The binder covers a patch of the target made mostly of loops, where exposed leucines and backbone groups lie beside a cluster of acidic side chains. The target is a bacterial CopZ zinc binding domain-containing protein, and the binder is a helical minibinder of 69 residues. Nothing here has been measured: all structures and effects on binding are computed predictions.

Target sequence: MPRAACPQCGAIGRIVSSVTLEAMLKPEAKARRGGGPYHFCKTPECPVVYYPEDGTAPFDTGDVRVTVFQKSTDPERLVCYCFEHRVSEIEAEVARTGTSKVPDEIAEKCRLGLEHCEDANPQGSCCLGNVRQVVRAAQARRAGGEAPAPAAPAEVEPESCCCGPAHCELPAPAE

Starting binder sequence: GRRRRLMRKLALLAIAIEYEIKKGLDLARHILKVLRKFGIDINDPDVREFLREQKEKYGNDAFEEVLRQ

Predicted complex (target, then binder):
Amino acid sequence: MPRAACPQCGAIGRIVSSVTLEAMLKPEAKARRGGGPYHFCKTPECPVVYYPEDGTAPFDTGDVRVTVFQKSTDPERLVCYCFEHRVSEIEAEVARTGTSKVPDEIAEKCRLGLEHCEDANPQGSCCLGNVRQVVRAAQARRAGGEAPAPAAPAEVEPESCCCGPAHCELPAPAE
Amino acid sequence: GRRRRLMRKLALLAIAIEYEIKKGLDLARHILKVLRKFGIDINDPDVREFLREQKEKYGNDAFEEVLRQ
Repeated sequence: MPRAACPQCGAIGRIVSSVTLEAMLKPEAKARRGGGPYHFCKTPECPVVYYPEDGTAPFDTGDVRVTVFQKSTDPERLVCYCFEHRVSEIEAEVARTGTSKVPDEIAEKCRLGLEHCEDANPQGSCCLGNVRQVVRAAQARRAGGEAPAPAAPAEVEPESCCCGPAHCELPAPAE
Repeated sequence: GRRRRLMRKLALLAIAIEYEIKKGLDLARHILKVLRKFGIDINDPDVREFLREQKEKYGNDAFEEVLRQ
């Protein structure tokens, strides 16, 4: 039975659309693409980025035209692809001020309809969760600790996600 | 008020179009996404005129693709 598990690391990956694959795969890799749905592997140590449901002929980091946030430790990598925010930018801001304005800036741009995560982000979806994780990890390091385990509350409202239509609707203008 | 709200939405769409053109991505899909997000009726004559103006401004086939929806 086909499962959504990564053929390399076994983790369950989210489905990504064909739009994401067309945008993210290098031209030579696109020629090898199968017709069925693909999943995104977010496991940091795993070289697989996209895999089909049956696990055959997956795409790895070398097949993707951008650095994948989850697969690299480079501080210059993007964490927000739509609006081009780098991990180092956020880390420097938190080191200097204790917080970051980047999550709010992204949310405002999403409210204005400027996001295009499906064709910009290798994961095919909103970056705000990843951005907030970078902020929290940087805040923990400033406080003299290691980055917290993922058990921290992740109550980022889905409605603040760039891809959620209910949260991207314009407020009614004052008349 | 309804027409005034539409004109404001179209002004925001114009900003989004300029931004997306600068990034060089699939403009037609982005326009359709923004139309849906803001609840803009593509059959509204003001919307169709706006899209024709954008086509003239940028010369991009994406606007004609959107108008065929």

In helix 1 of the starting binder, Arg8 rests on target Pro173, Tyr19 lies against Phe83 and Leu114, Glu20 sits near Asp119, and Lys23 forms a salt bridge with Glu84. In the following loop, binder Leu25 meets target His116. Helix 2 offers Arg29 to target Glu118 and Asp119, Lys33 and Lys37 to Glu115, and Phe38 to Leu112 and Leu170. Each trial mutates the running best and is compared with it.

Trial 1 makes Leu12Lys in helix 1, and predicted affinity rises. The leucine only grazes target Leu112 and Leu170, whereas the lysine packs against Leu112. Lysine has a long hydrocarbon stem beneath its charge, so it may cover a nonpolar neighbor while keeping its tip in water. The mutation is carried forward.

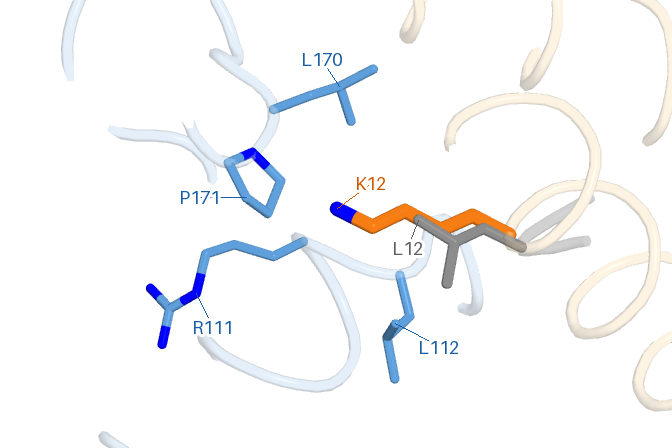
Leu12Lys beside target Arg111, Leu112, Leu170 and Pro171, with the old side chain gray, the new one orange and the target residues blue. Dashes in these pictures mark polar contacts in a single prediction; some don't hold up in repeat predictions, and the text doesn't count them.

Trial 2, Arg4Ile/Lys9Ile/Lys33Arg/Phe38Tyr, is predicted to be very harmful. Binder Arg4 and Lys9, in helix 1, have no steady target contact. In helix 2, Lys33 pairs with target Glu115 and hydrogen-bonds to the backbone of Gly113 and Glu115, while Phe38 rests on Leu112. The variant cannot be placed reliably on the target, so its contacts are unknown. The helix 2 mutations are natural suspects, but this trial cannot separate the four.

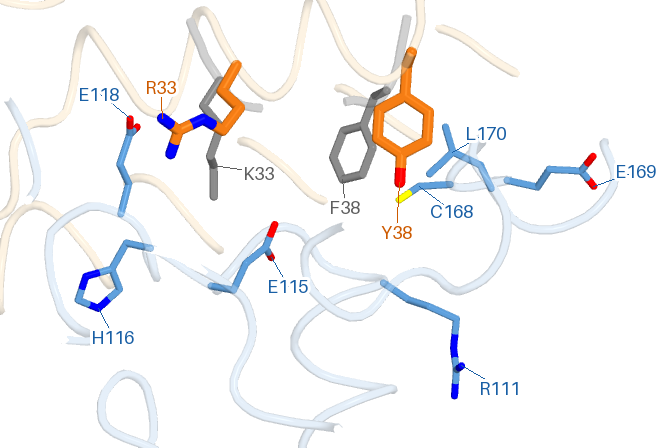
Lys33Arg and Phe38Tyr laid onto the earlier pose, near target Arg111, Glu115, His116 and Leu170.

Trial 3 takes Phe38Tyr alone, and the modelled interface deteriorates sharply. Phenylalanine packs against target Leu112; with tyrosine, no dependable binding position emerges. The only chemical difference is a hydroxyl, which may be poorly accommodated beside a nonpolar side chain. This mutation could by itself account for trial 2, though that does not clear the other three.

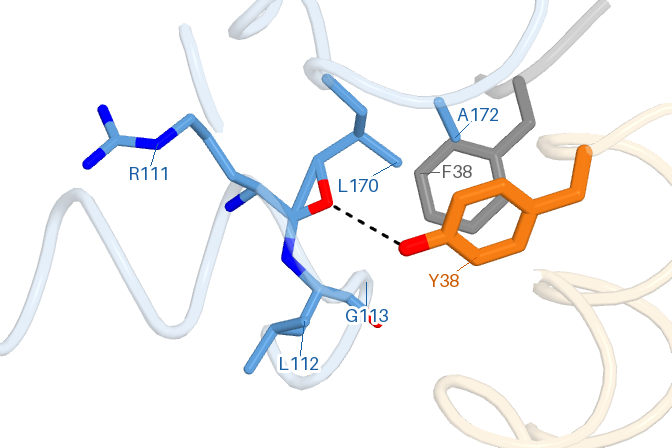
Phe38Tyr with target Arg111, Leu112, Gly113 and Leu170.

In trial 4, Arg29Gln, predicted affinity falls steeply. This helix 2 arginine lies against target Val19 and forms salt bridges with Glu118 and Asp119. Glutamine can donate hydrogen bonds, but it is shorter and uncharged. The variant's placement is uncertain, and a likely reason is the loss of a positive charge facing two carboxylates.

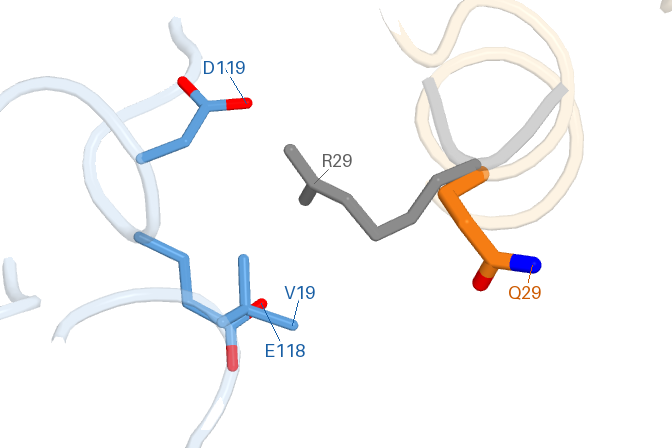
Arg29Gln superimposed on the earlier pose, with target Val19, Glu118 and Asp119.

Trial 5 introduces His30Asn in helix 2 and is predicted to be strongly harmful. The histidine makes only glancing contact with target Gly113, Leu114 and Glu115, yet the asparagine variant has no well-defined position on the target. Such light contacts do not explain so large an effect.

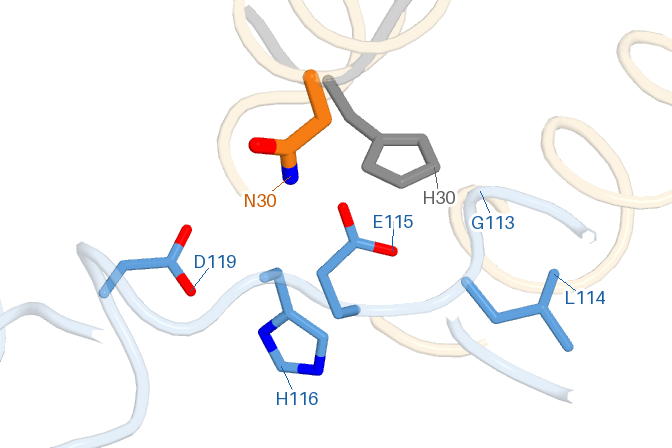
His30Asn laid onto the earlier pose, beside target Gly113 through His116 and Asp119.

With Phe38Leu in trial 6, the modelled interface deteriorates severely. The aromatic ring that meets target Leu112 gives way to a smaller, branched side chain, and the complex is no longer predicted with confidence. Leucine is also nonpolar, so hydrophobicity alone seems insufficient. Together with the tyrosine result, this suggests that the site suits a broad ring without a polar tip.

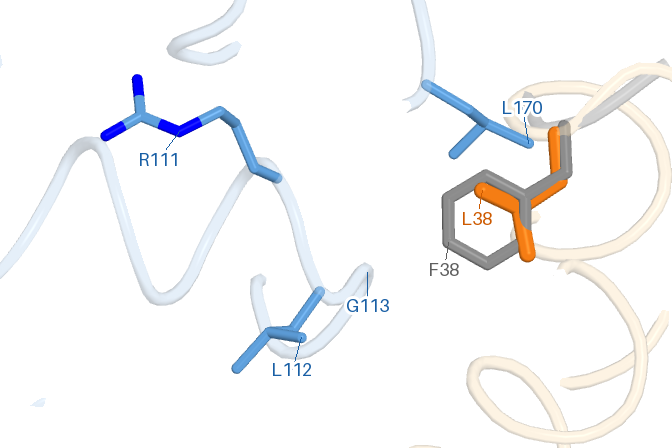
Phe38Leu superimposed on the earlier pose, with target Arg111, Leu112, Gly113 and Leu170.

Trial 7 makes Lys37Arg, and predicted affinity falls a long way. From helix 2, the lysine hydrogen-bonds to the backbone of target Cys110, lies against Gly113 and Glu115, and forms a salt bridge with Glu115. Arginine keeps the charge but yields no reliable pose. Its wide, flat guanidinium group may not fit an arrangement that suits lysine's compact ammonium tip.

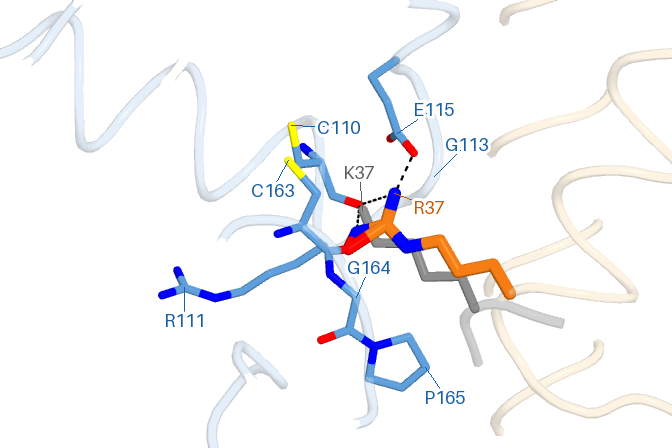
Lys37Arg among target Cys110, Arg111, Gly113, Glu115 and Cys163 through Pro165.

Trial 8 combines Glu20Phe/Lys22Glu/His30Asn/Gln54Glu, and the modelled interface improves. Binder Glu20 holds a negative charge near target Asp119, whereas Phe20 packs against Leu114. Position 22 in helix 1 and position 54 in helix 3 have no steady target contact before or after, and Asn30 only brushes target Glu115, His116 and Asp119. The binder shifts, bringing its Lys12 near the like charge of target Arg111 and losing the salt bridges from Arg29 to target Glu118 and from Lys33 to target Glu115.

Trading charge repulsion for nonpolar packing at position 20 is a plausible source of the gain, but no variant isolates it. Notice also that His30Asn, predicted to be so harmful alone, is tolerated in this company: a mutation's effect depends on its background. All four mutations join the running best.

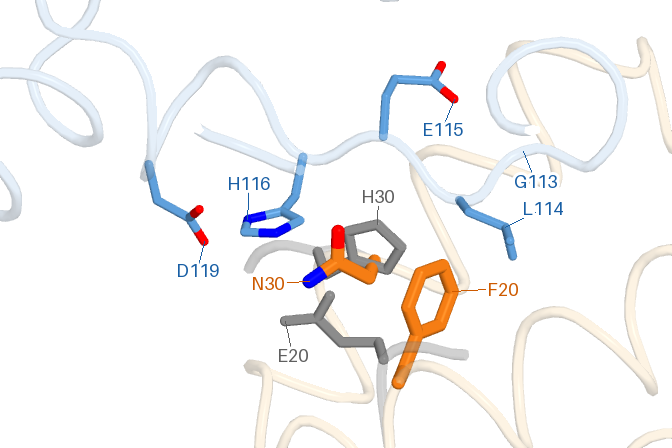
His30Asn and Glu20Phe beside target Gly113 through His116 and Asp119.

Trial 9, Lys37Phe, brings a large fall in predicted affinity. In the shifted pose, the lysine hydrogen-bonds to the backbone of target Cys110 and Cys162, pairs with Glu115, and touches Gly164 and Pro165. A phenyl ring can supply neither those hydrogen bonds nor the charge, which probably explains why the variant finds no convincing placement.

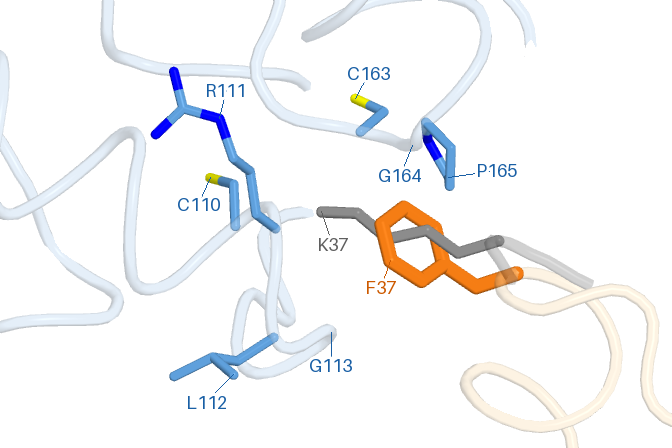
Lys37Phe with target Cys110 through Gly113 and Cys163 through Pro165.

Trial 10 makes Lys9Arg in helix 1, which is predicted to be highly harmful. The lysine has no lasting contact with the target and arginine preserves its charge, yet the binding position becomes uncertain. The contacts offer no explanation.

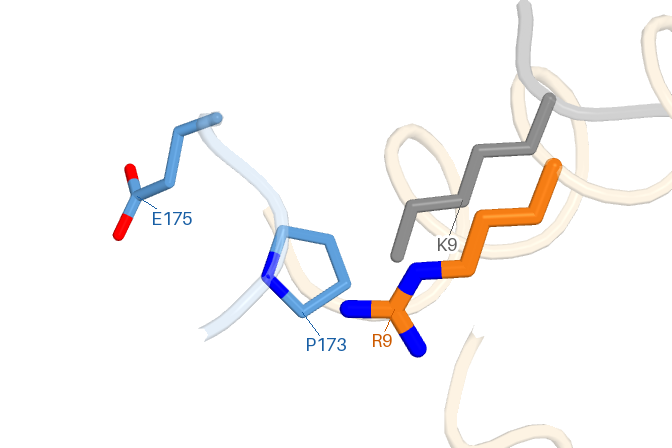
Lys9Arg with target Pro173 and Glu175.

In trial 11, Ala16Pro/Gly24Lys/Arg29Tyr/Phe38Arg, the modelled interface deteriorates greatly. Pro16 skims target Leu112 through Leu114 as the alanine does, and loop position 24 remains without a steady contact. Tyr29 keeps the packing against target Val19 and hydrogen-bonds to Glu118, but the salt bridge to Asp119 is gone. Arg38 hydrogen-bonds to the backbone of target Leu112 in place of the ring's packing. Elsewhere, binder Ile15 gains contact with Leu112 and Lys12 is no longer close to Arg111, while Lys33 and Val34 lose their hold on target Gly113. Lost charge pairing, lost aromatic packing and a proline within helix 1 could each contribute.

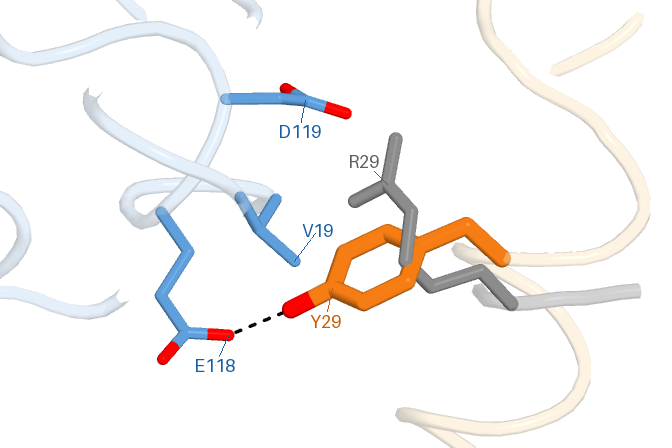
Arg29Tyr with target Val19, Glu118 and Asp119.

Trial 12 is Tyr19Trp, and predicted affinity falls sharply. The tyrosine, in helix 1, lies against target Phe83 and Leu114, whereas the tryptophan variant cannot be positioned with confidence. Both residues are aromatic, but the fused rings of tryptophan may be too bulky or the wrong shape for this spot.

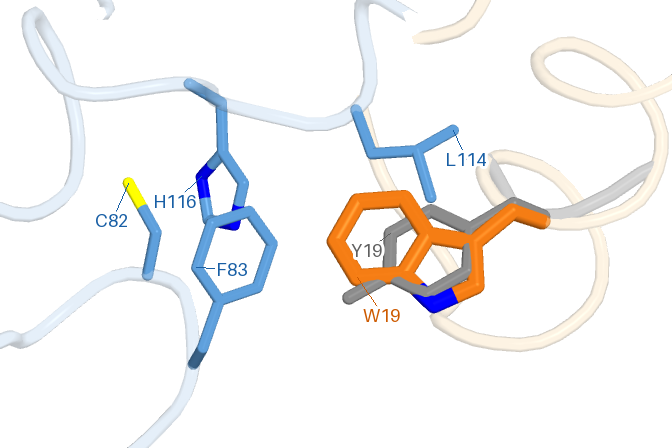
Tyr19Trp laid onto the earlier pose, near target Cys82, Phe83, Leu114 and His116.

Trial 13, Asp26Asn, is predicted to be helpful. Neither residue makes steady target contact from this position in the loop between helices 1 and 2. The one contact change is remote: binder Lys12 no longer sits close to target Arg111. Removing a negative charge might ease long-range repulsion from the acidic patch, although no direct contact establishes this. Asn26 is carried forward.

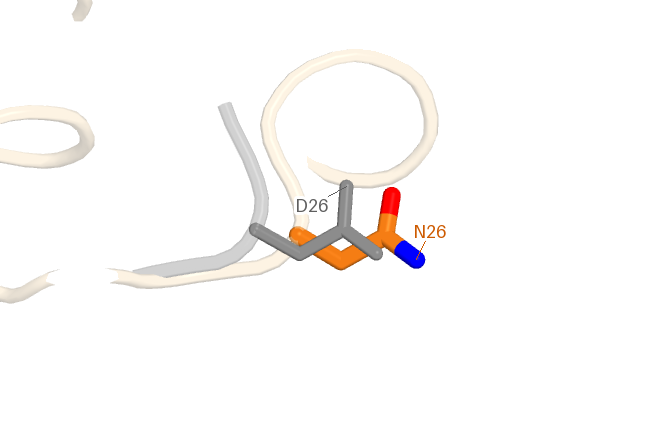
Asp26Asn, with no target residue close enough to be drawn.

Trial 14 makes Lys12Ala, and predicted affinity is about unchanged. By now the lysine only grazes target Arg111 and Leu112. Alanine makes no steady contact, while binder Lys9 and Phe38 gain packing against target Leu170. The lysine thus appears dispensable in this background despite its earlier benefit. With no gain from the mutation, the running best keeps Lys12.

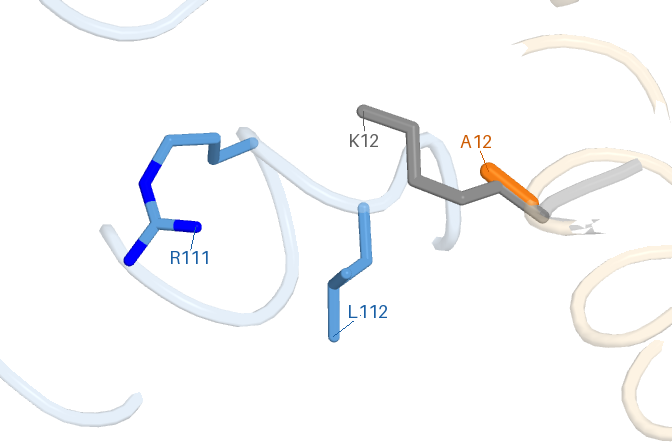
Lys12Ala beside target Arg111 and Leu112.

Trial 15, Lys12Trp/Ala16Trp/Asn30Tyr/Lys33Asn, is predicted to be severely harmful. Binder positions 12, 16 and 30 touch the target only lightly beforehand, while Lys33 hydrogen-bonds to the backbone of target Gly113 and Glu115. The variant has no trustworthy pose. Three large aromatics may crowd the interface, and asparagine may be too short to reach that backbone, but these effects cannot be told apart.

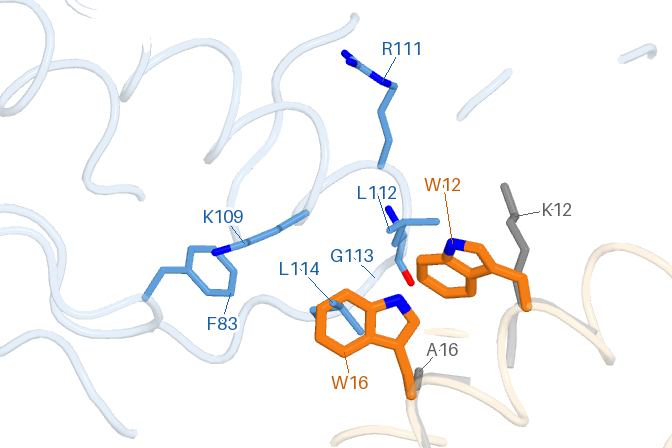
Ala16Trp and Lys12Trp superimposed on the earlier pose, with target Phe83, Lys109 and Arg111 through Leu114.

With Lys37Leu in trial 16, the modelled interface deteriorates by a wide margin. The lysine's hydrogen bond to the backbone of target Cys110 and its salt bridge with Glu115 disappear, and leucine merely brushes Cys110, Arg111 and Gly113. The binder shifts, so that its Arg29 leaves target Val19 and its Lys33 loses the hydrogen bond to Gly113. Arginine, phenylalanine and leucine all fare badly here, suggesting that both the charge and the shape of lysine matter.

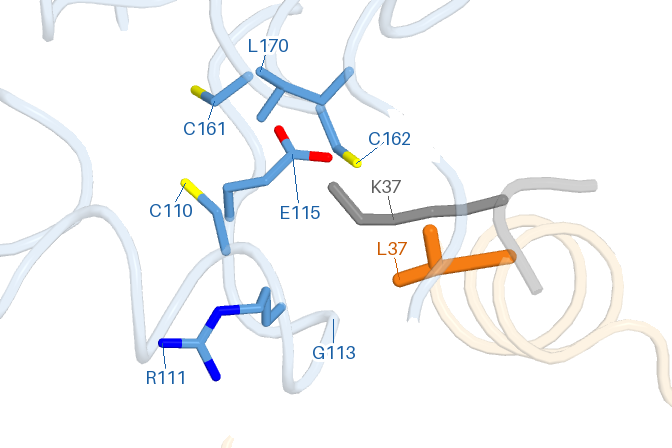
Lys37Leu among target Cys110, Arg111, Gly113, Glu115 and Cys162.

The best design overall comes from trial 13 and carries Leu12Lys/Glu20Phe/Lys22Glu/Asp26Asn/His30Asn/Gln54Glu. Its predicted affinity is far above that of the starting binder, and its interface is modelled with confidence.

Final binder sequence: GRRRRLMRKLAKLAIAIEYFIEKGLNLARNILKVLRKFGIDINDPDVREFLREEKEKYGNDAFEEVLRQ

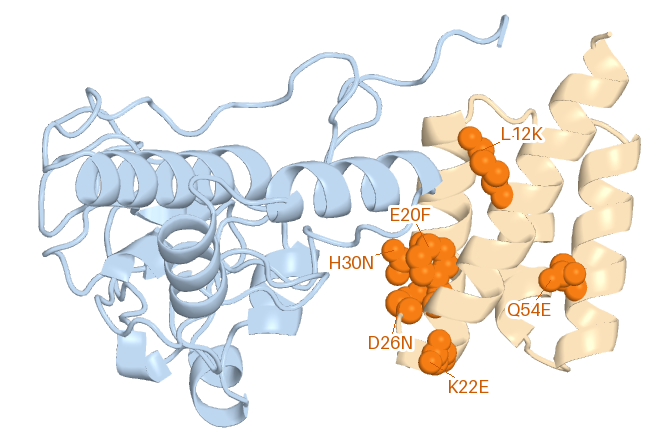
The whole final complex, with the target pale blue, the binder pale orange and the side chains that differ from the start as orange spheres.

The predictions favor a binder that meets the target's Cys110 to Asp119 stretch with both positive charges and nonpolar packing. Helix 2 supplies the charges: Arg29 pairs with target Asp119 and rests on Val19, Lys33 hydrogen-bonds to the backbone of Gly113 and Glu115, and Lys37 links the Cys110 backbone with the Glu115 carboxylate. For packing, binder Phe38 meets target Leu112, Tyr19 and Phe20 cover Leu114, Leu25 meets His116, and Val34 lies on Gly113. Single mutations support Lys37 and Phe38 most fully, followed by Arg29 and Tyr19. The predictions also favor neutral asparagine over aspartate at binder position 26 and, less certainly, phenylalanine over glutamate at 20, while position 12 accepts lysine or alanine.

What they disfavor is removing the charge at binder position 29 or 37, making 38 smaller or more polar, and enlarging the ring at 19. Even conservative exchanges call for caution against this target, since Lys37Arg, Phe38Tyr and Lys9Arg are each predicted to be very harmful.